Minibinder variants against a bacterial arginine repressor

Target, arginine repressor: MCFYAHSYIFIQSDRRSSVLRSRRLALLAQLLGEHRYSSQEELVRALARTGAAVTQATLSRDLRSLGVGKRPDASGHPVYELPGPAIESLDRERQMLDLKTFVNEVRVAQNLVVVKTPPGHGSAVARAIDLMDFTGAVGSVAGDDTVLVVTEDLSAARRFRRRLDGIAGSLAGSAK

Starting 70-residue minibinder: EDEDEEIRFLRRVIRWAESALSRGRSGQLSPRVYRFLPKALRNLKAELRVDERRREADDDFDRRRRRRRR

Modelled complex:
């Protein structure tokens, strides 16, 4: 049993296995959101066409992991359906990763929170911030490497900066 | 010197916010952002004015001290 976790047969590190699984689950979720599938055979073929070939046993585990079930469509045909909570969880994971990876600096300036990002990442970080749905945040404006988060008042700006500090692992101790 | 860095920061944020507000006339800002951003700008400009006066007072004090310490 444990021999199947086999670093020995596969020279590559076990750490890459979890990354590959995460990508596979995301792709499976995307396929289920874009197309209708009535059998596991159809899903196996669809995954193979995208370069993510799996055995039917692996697919079955993946479907259970995502909570996928069959439900009738508008015509009464049973199709696989990804439940809404699983979709939201995958989006939230991407949101959190973007905030952890691309928030370089956070400073408060009155009712504004100035968020610096690497070049080209401003829009992705602004989207992630909007998905936080933070109370007191009015919205954001993204540039190429900067996001201005507009808040209702200074107190809200300070609370928002503190929240970002917690997510990004405290790089934002630079606010003055 | 720390006052100089803070003043430069506030000036940069004000320019950025004004540019964003100008782009919002073309419909790129949500209505709530467009409504609240001028409020933030007003507050920033008021803070900048206070910081500039404090810097001027510090400069005046330092000039008087240098004259006396000759």
């Amino acid at each position: 049993m444990c021999f199947y976790a086999h670093s020995y047969i596969f020279i590559q590190s076990d750490r890459r296995s979890s990354v590959l699984r995460s990508r596979r689950l995301a792709l499976l979720a995307q396929l289920l959101g874009e197309h209708r599938y009535s059998s596991q055979e159809e899903l196996v073929r669809a995954l193979a066409r995208t370069g993510a070939a799996v055995t039917q046993a692996t697919l079955s585990r993946d479907l259970r992991s995502l909570g996928v079930g069959k439900r009738p469509d508008a015509s009464g045909h049973p199709v696989y359906e990804l439940p809404g909570p699983a979709i939201e969880s995958l989006d939230r994971e991407r949101q959190m990763l973007d905030l952890k990876t691309f928030v370089n600096e956070v400073r408060v300036a009155q009712n504004l929170v100035v968020v610096k990002t690497p070049p080209g990442h401003g829009s992705a970080v602004a989207r992630a911030i909007d998905l936080m749905d933070f109370t007191g945040a009015v919205g954001s404006v993204a540039g190429d490497d900067t996001v201005l988060v507009v808040t209702e008042d200074l107190s809200a700006a300070r609370r928002f900066r503190r929240r970002l500090d917690g997510i990004a692992g405290s790089l934002a101790g630079s606010a003055k | 010197e720390d006052e100089d860095e803070e003043i430069r920061f506030l000036r940069r944020v004000i320019r950025w916010a004004e540019s964003a507000l100008s782009r919002g006339r073309s419909g790129q800002l949500s209505p709530r952002v467009y409504r609240f951003l001028p409020k933030a700008l007003r507050n920033l400009k008021a803070e900048l004015r206070v910081d500039e006066r404090r810097r001027e007072a510090d400069d005046d004090f330092d000039r008087r001290r240098r004259r006396r310490r000759r």

The site comprised strands and loops between target residues R107 and E152; below, every residue numbered above 100 belongs to the target and all others to the binder. Binder helix 1 laid F9, V13, W16 and A20 against the strands, with E5 and E6 forming salt bridges to R107. Loop residue L29 met V141, and helix 2 reached from V138 and E152 to L112 and Q110. All structures and binding outcomes here are computational predictions, and none came from an assay.

1. The N43L/L44F variant showed far poorer predicted binding than the starting design, the initial running best. In helix 2, N43 had rested on Q110, and L44 on A109, Q110 and L112. The variant had no reliable docked structure. Losing a polar amide or crowding this loop with an aromatic ring could have been responsible.

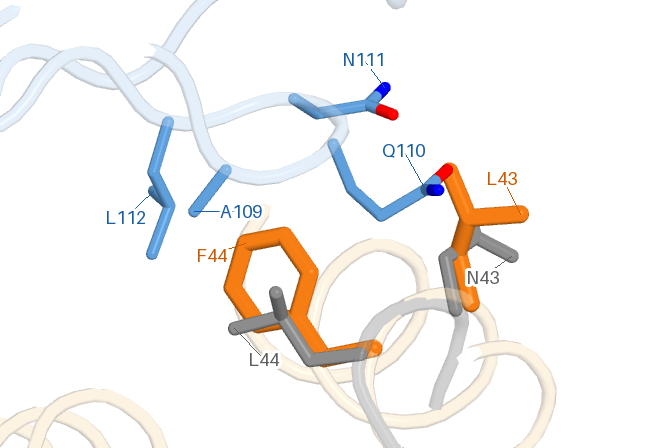
N43L/L44F overlaid on the earlier pose near target A109, Q110, N111 and L112, with old side chains gray, new ones orange and target residues blue. The close-ups each come from a single predicted structure, whose polar contacts are dashed; the discussion ignores those that don't recur across predictions.

2. F9I appeared to impair modelled binding severely. F9, in helix 1, had lain against R107, A109 and V114, whereas the variant could not be placed with confidence. Isoleucine is also hydrophobic, so the loss suggested a need for the reach or flat face of the ring.

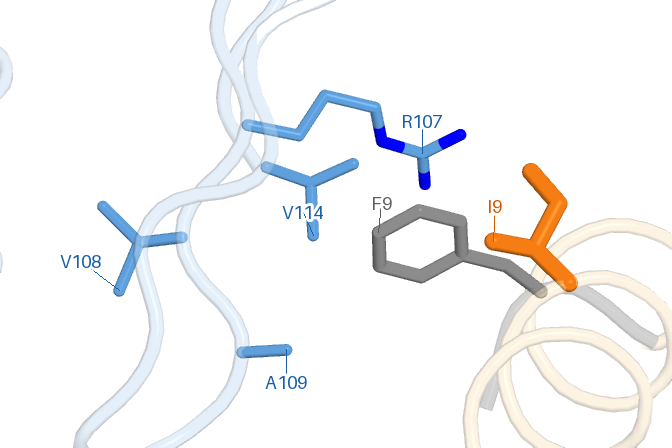
F9I overlaid on the earlier pose beside target R107, V108, A109 and V114.

3. Variant F9M/L29M gave a loss in predicted affinity. M9 retained R107 and V114 but not A109, while M29 met V141 as leucine had. The E5 salt bridge and the A20 contact with V141 disappeared, although E6 gained packing against R107 and V13 against L148. Flexible methionine may have replaced the ring only partly, but the edits were not separated.

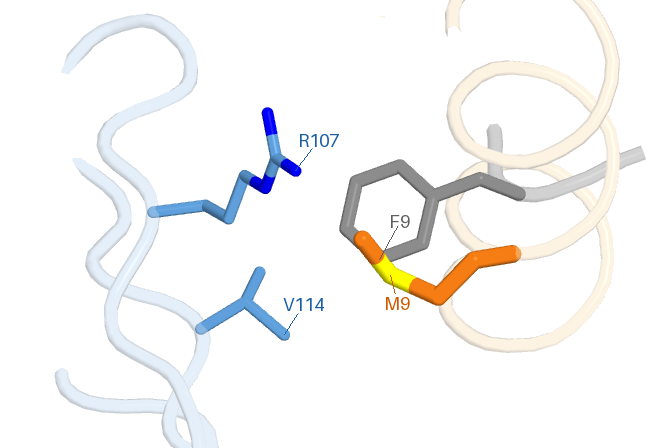
F9M beside target R107 and V114, with the old binder overlaid on the new pose.

4. All told, the N43Q variant was predicted to bind more weakly. Glutamine kept the amide, added a methylene group and lay against Q110 just as asparagine had. The contacts did not explain the loss.

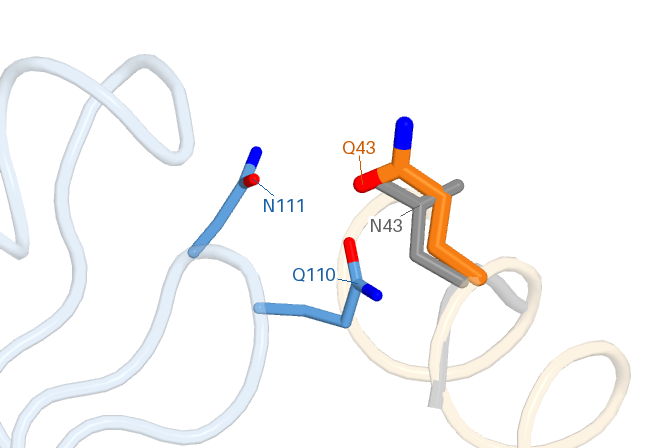
N43Q beside target Q110 and N111.

5. With E5I/L29H in place, computed binding was far weaker than for the running best, and no dependable pose emerged. Isoleucine could not reproduce the salt bridge from E5 to R107, and histidine put a polar ring where L29 had covered the nonpolar V141. Either edit might have driven the loss.

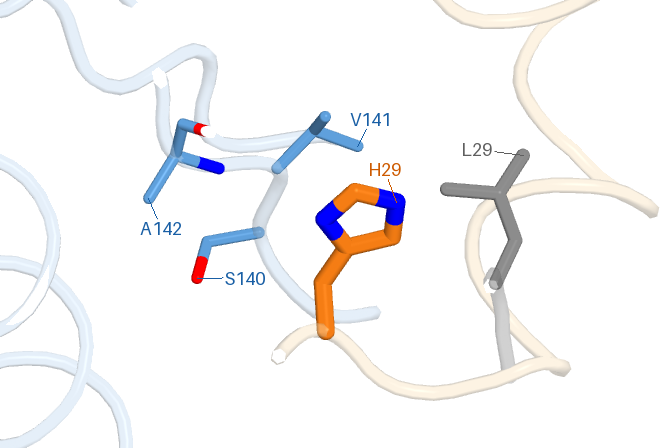
L29H overlaid on the earlier pose near target S140, V141 and A142.

6. The F9D/E47D variant was expected to bind much worse, and its placement was uncertain. Aspartate replaced the ring over R107, A109 and V114 with a small charged group, probably a poor match for the nonpolar part of that patch. The shorter acid at 47 may also have fallen short of Q110, to which E47 had hydrogen-bonded.

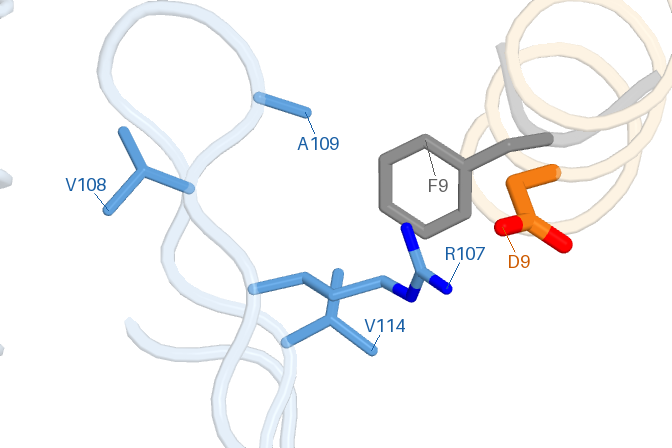
F9D beside target R107, V108, A109 and V114.

7. The A17I variant showed far poorer predicted binding. A17, in helix 1, had only grazed L148, and isoleucine left the complex without a credible pose. A larger, branched side chain may not have fitted between the helix and the strands.

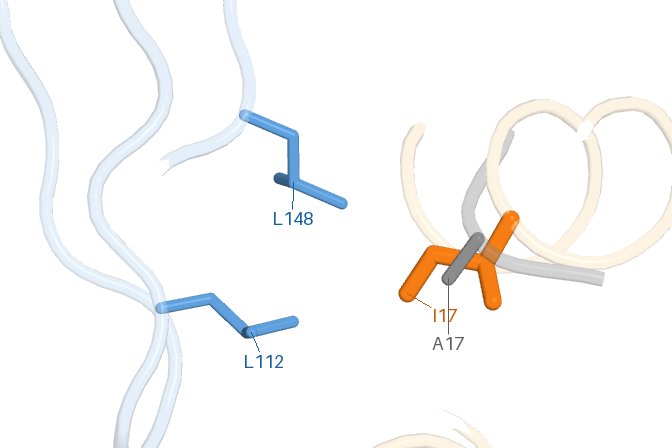
A17I near target L112 and L148.

8. L44T appeared to improve modelled binding. Leucine had leaned on A109, Q110 and L112; threonine instead formed a hydrogen bond to the A109 backbone, and L37 lost its packing against L112. A small hydroxyl side chain apparently suited this strand end better than hydrophobic bulk. This variant became the running best.

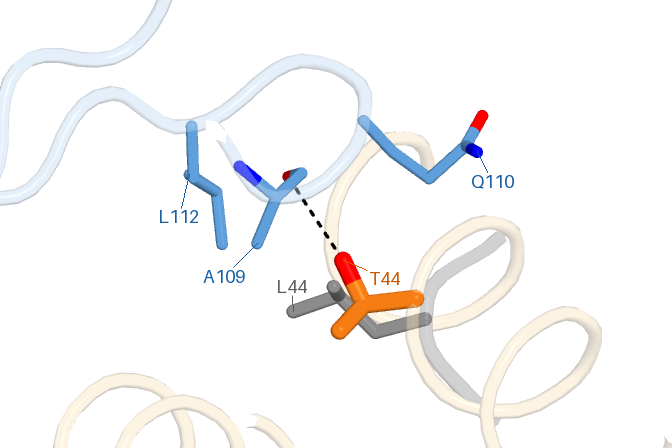
L44T beside target A109, Q110 and L112.

9. Variant F36H/A40G gave a loss in computed affinity. H36 kept the phenylalanine's contacts with V138 and E152, and both new residues made backbone hydrogen bonds with N111, but G40 lacked the alanine's packing on N111 and L112. L37 regained L112, while V13 left V114 and the hydrogen bonds from N43 to N111 and T44 to A109 disappeared. Glycine may have loosened helix 2, though its effect was not isolated.

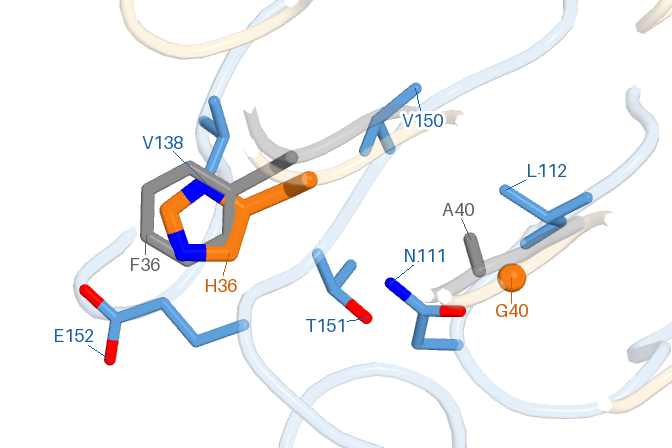
F36H/A40G near target N111, L112, V138 and E152.

10. Overall, the E18S/N43D variant was predicted to bind more weakly. Position 18 made no lasting target contact with either side chain. D43 still touched Q110 but lost the asparagine's hydrogen bond to N111, possibly because a carboxylate lacks the amide's donor group. The T44 hydrogen bond and the V13 contact with V114 were also lost.

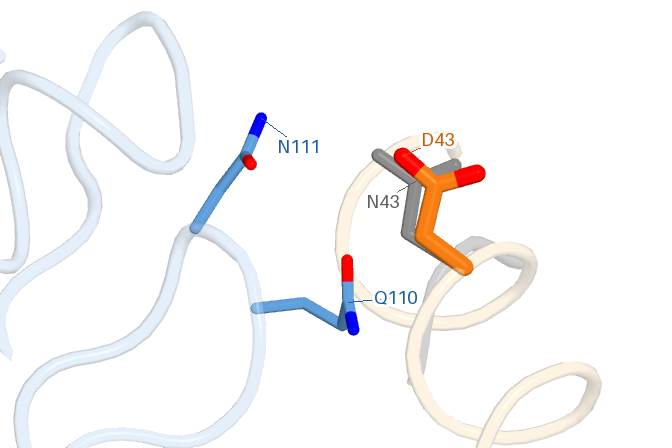
N43D beside target Q110 and N111.

11. With R12F/L37V in place, modelled binding was weaker than for the running best. F12 removed a positive charge near R107 and settled against T146, and F9 gained V108. L37 had brushed L112 and V150, whereas V37 brushed only V150. Losses elsewhere, of V13 against V114 and of both A40 and N43 against N111, may have outweighed the new packing.

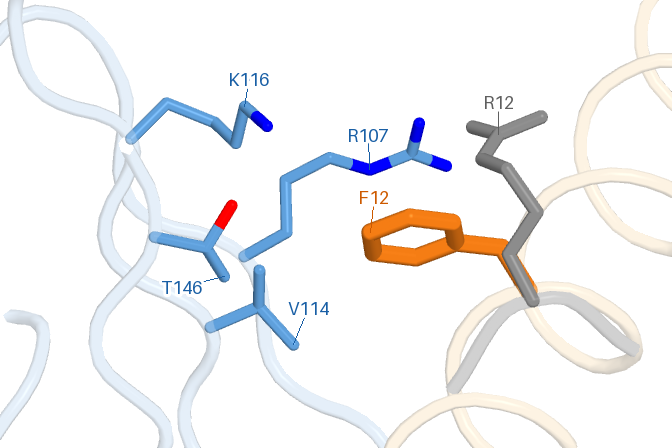
R12F near target R107, V114, K116 and T146.

12. The L37Q/T44A variant was expected to bind much worse and yielded no trustworthy pose. Glutamine brought a polar group to where L37 had lightly touched the nonpolar L112 and V150. Alanine removed the hydroxyl at 44, and presumably the bond to the A109 backbone. Both were plausible causes.

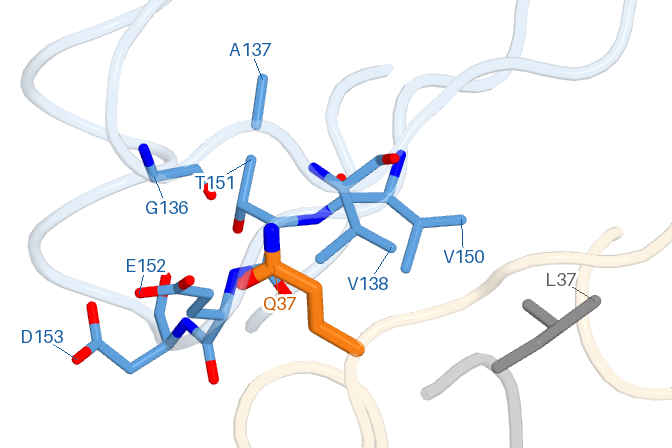
L37Q overlaid on the earlier pose near target V138, V150 and E152.

13. The E6R/F36H variant showed better predicted binding. R6 gave up the glutamate's salt bridge and placed a like charge near R107, but it hydrogen-bonded to the V108 backbone. H36 kept V138 and lost the phenylalanine's contact with E152. The new backbone bond may have outweighed the repulsion, although neither edit was tested alone, and F36H had fared worse when paired with A40G. Both edits joined L44T in the running best.

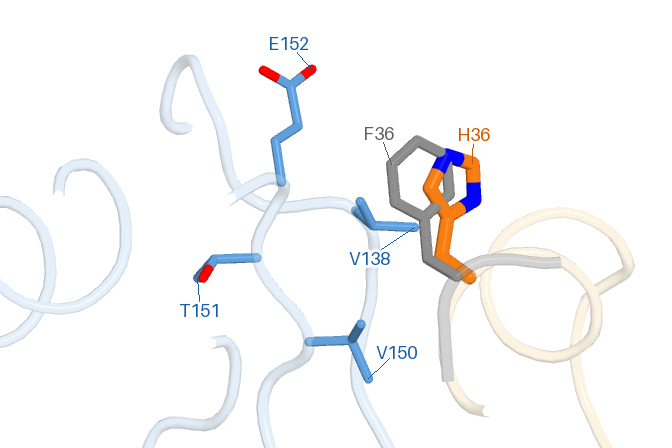
F36H beside target V138, V150, T151 and E152.

14. W16L/A57G appeared to impair computed binding. W16, in helix 1, had covered G143 and T146, whereas leucine only skimmed T146 and L148. Position 57 had no persistent target contact before or after, and the T44 hydrogen bond was lost. The smaller side chain at 16 was a likely cause, though glycine could also have destabilized helix 2.

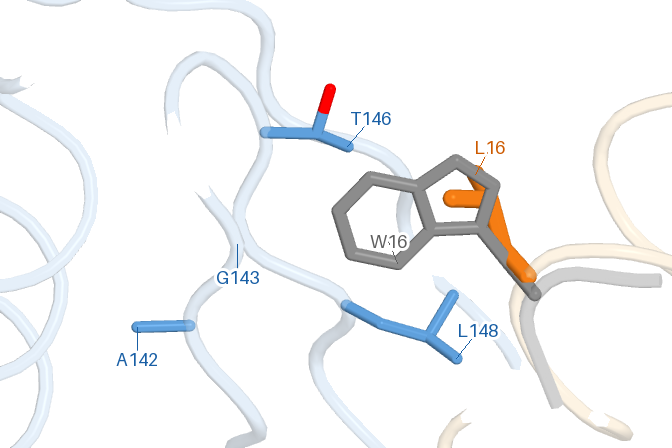
W16L near target A142, G143, T146 and L148.

15. Variant G27L/N43D gave a loss in predicted affinity. Loop position 27 made no steady contact as either residue, and D43 again kept Q110 while losing the bond to N111. R32 gained a salt bridge to E152 and L37 met L112, but L29 left V141, A40 left N111 and the T44 bond broke. The repeated pattern pointed to aspartate, although N43D was never tested alone.

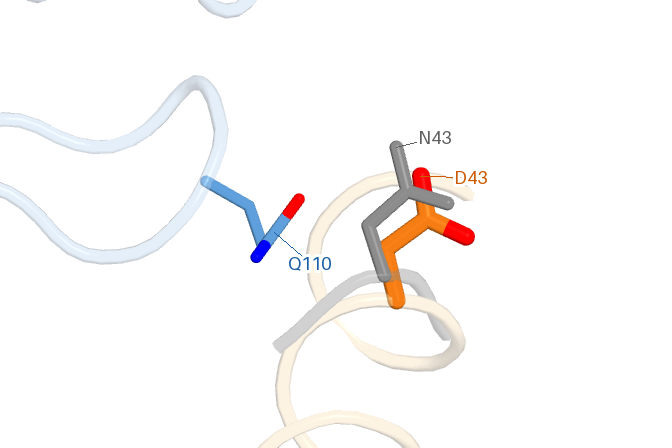
N43D beside target Q110, with the old binder overlaid on the new pose.

16. On balance, the W16L variant was predicted to bind more weakly. Leucine again traded packing on G143 and T146 for glancing contact with T146 and L148. V33 gained V138, but the T44 hydrogen bond disappeared. The edit was thus unfavorable without A57G, suggesting that the broad indole ring helped to seat the binder.

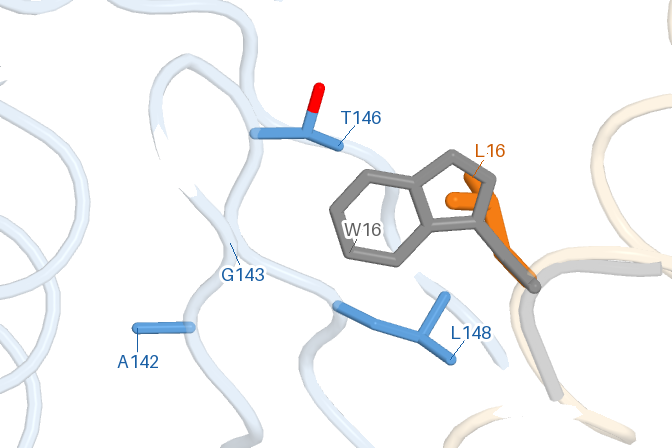
W16L beside target A142, G143, T146 and L148.

The best design overall was E6R/F36H/L44T, which had a confidently modelled interface and was predicted to bind far better than the starting design.

Final sequence: EDEDERIRFLRRVIRWAESALSRGRSGQLSPRVYRHLPKALRNTKAELRVDERRREADDDFDRRRRRRRR

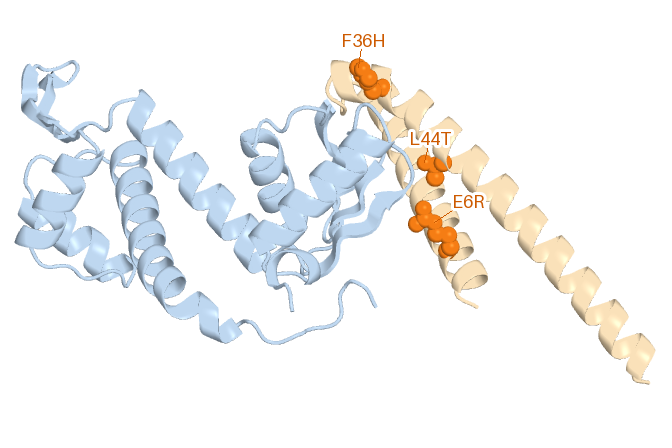
The final complex, with the target pale blue, the binder pale orange and the side chains from E6R/F36H/L44T as orange spheres.

Against this target, the predictions favored large aromatic side chains on helix 1: F9 over R107, A109 and V114, and W16 over G143 and T146. Position 17 did better as alanine than as isoleucine. V13, A20, L29, V33 and A40 supplied further nonpolar contact, and E5 paired with R107, although none was tested singly.

Around A109 to N111, the predictions favored polar side chains on helix 2: threonine at 44 for the A109 backbone, asparagine at 43 for N111 and, less certainly, glutamate at 47 for Q110. R6, bonded to the V108 backbone, and H36, against V138, were supported only as a pair. The clearest edits to avoid were isoleucine at 9 or 17, leucine at 16 and glutamine at 43. Aspartate at 43 and the removal of the hydroxyl at 44 were also disfavored, on the weaker evidence of paired edits.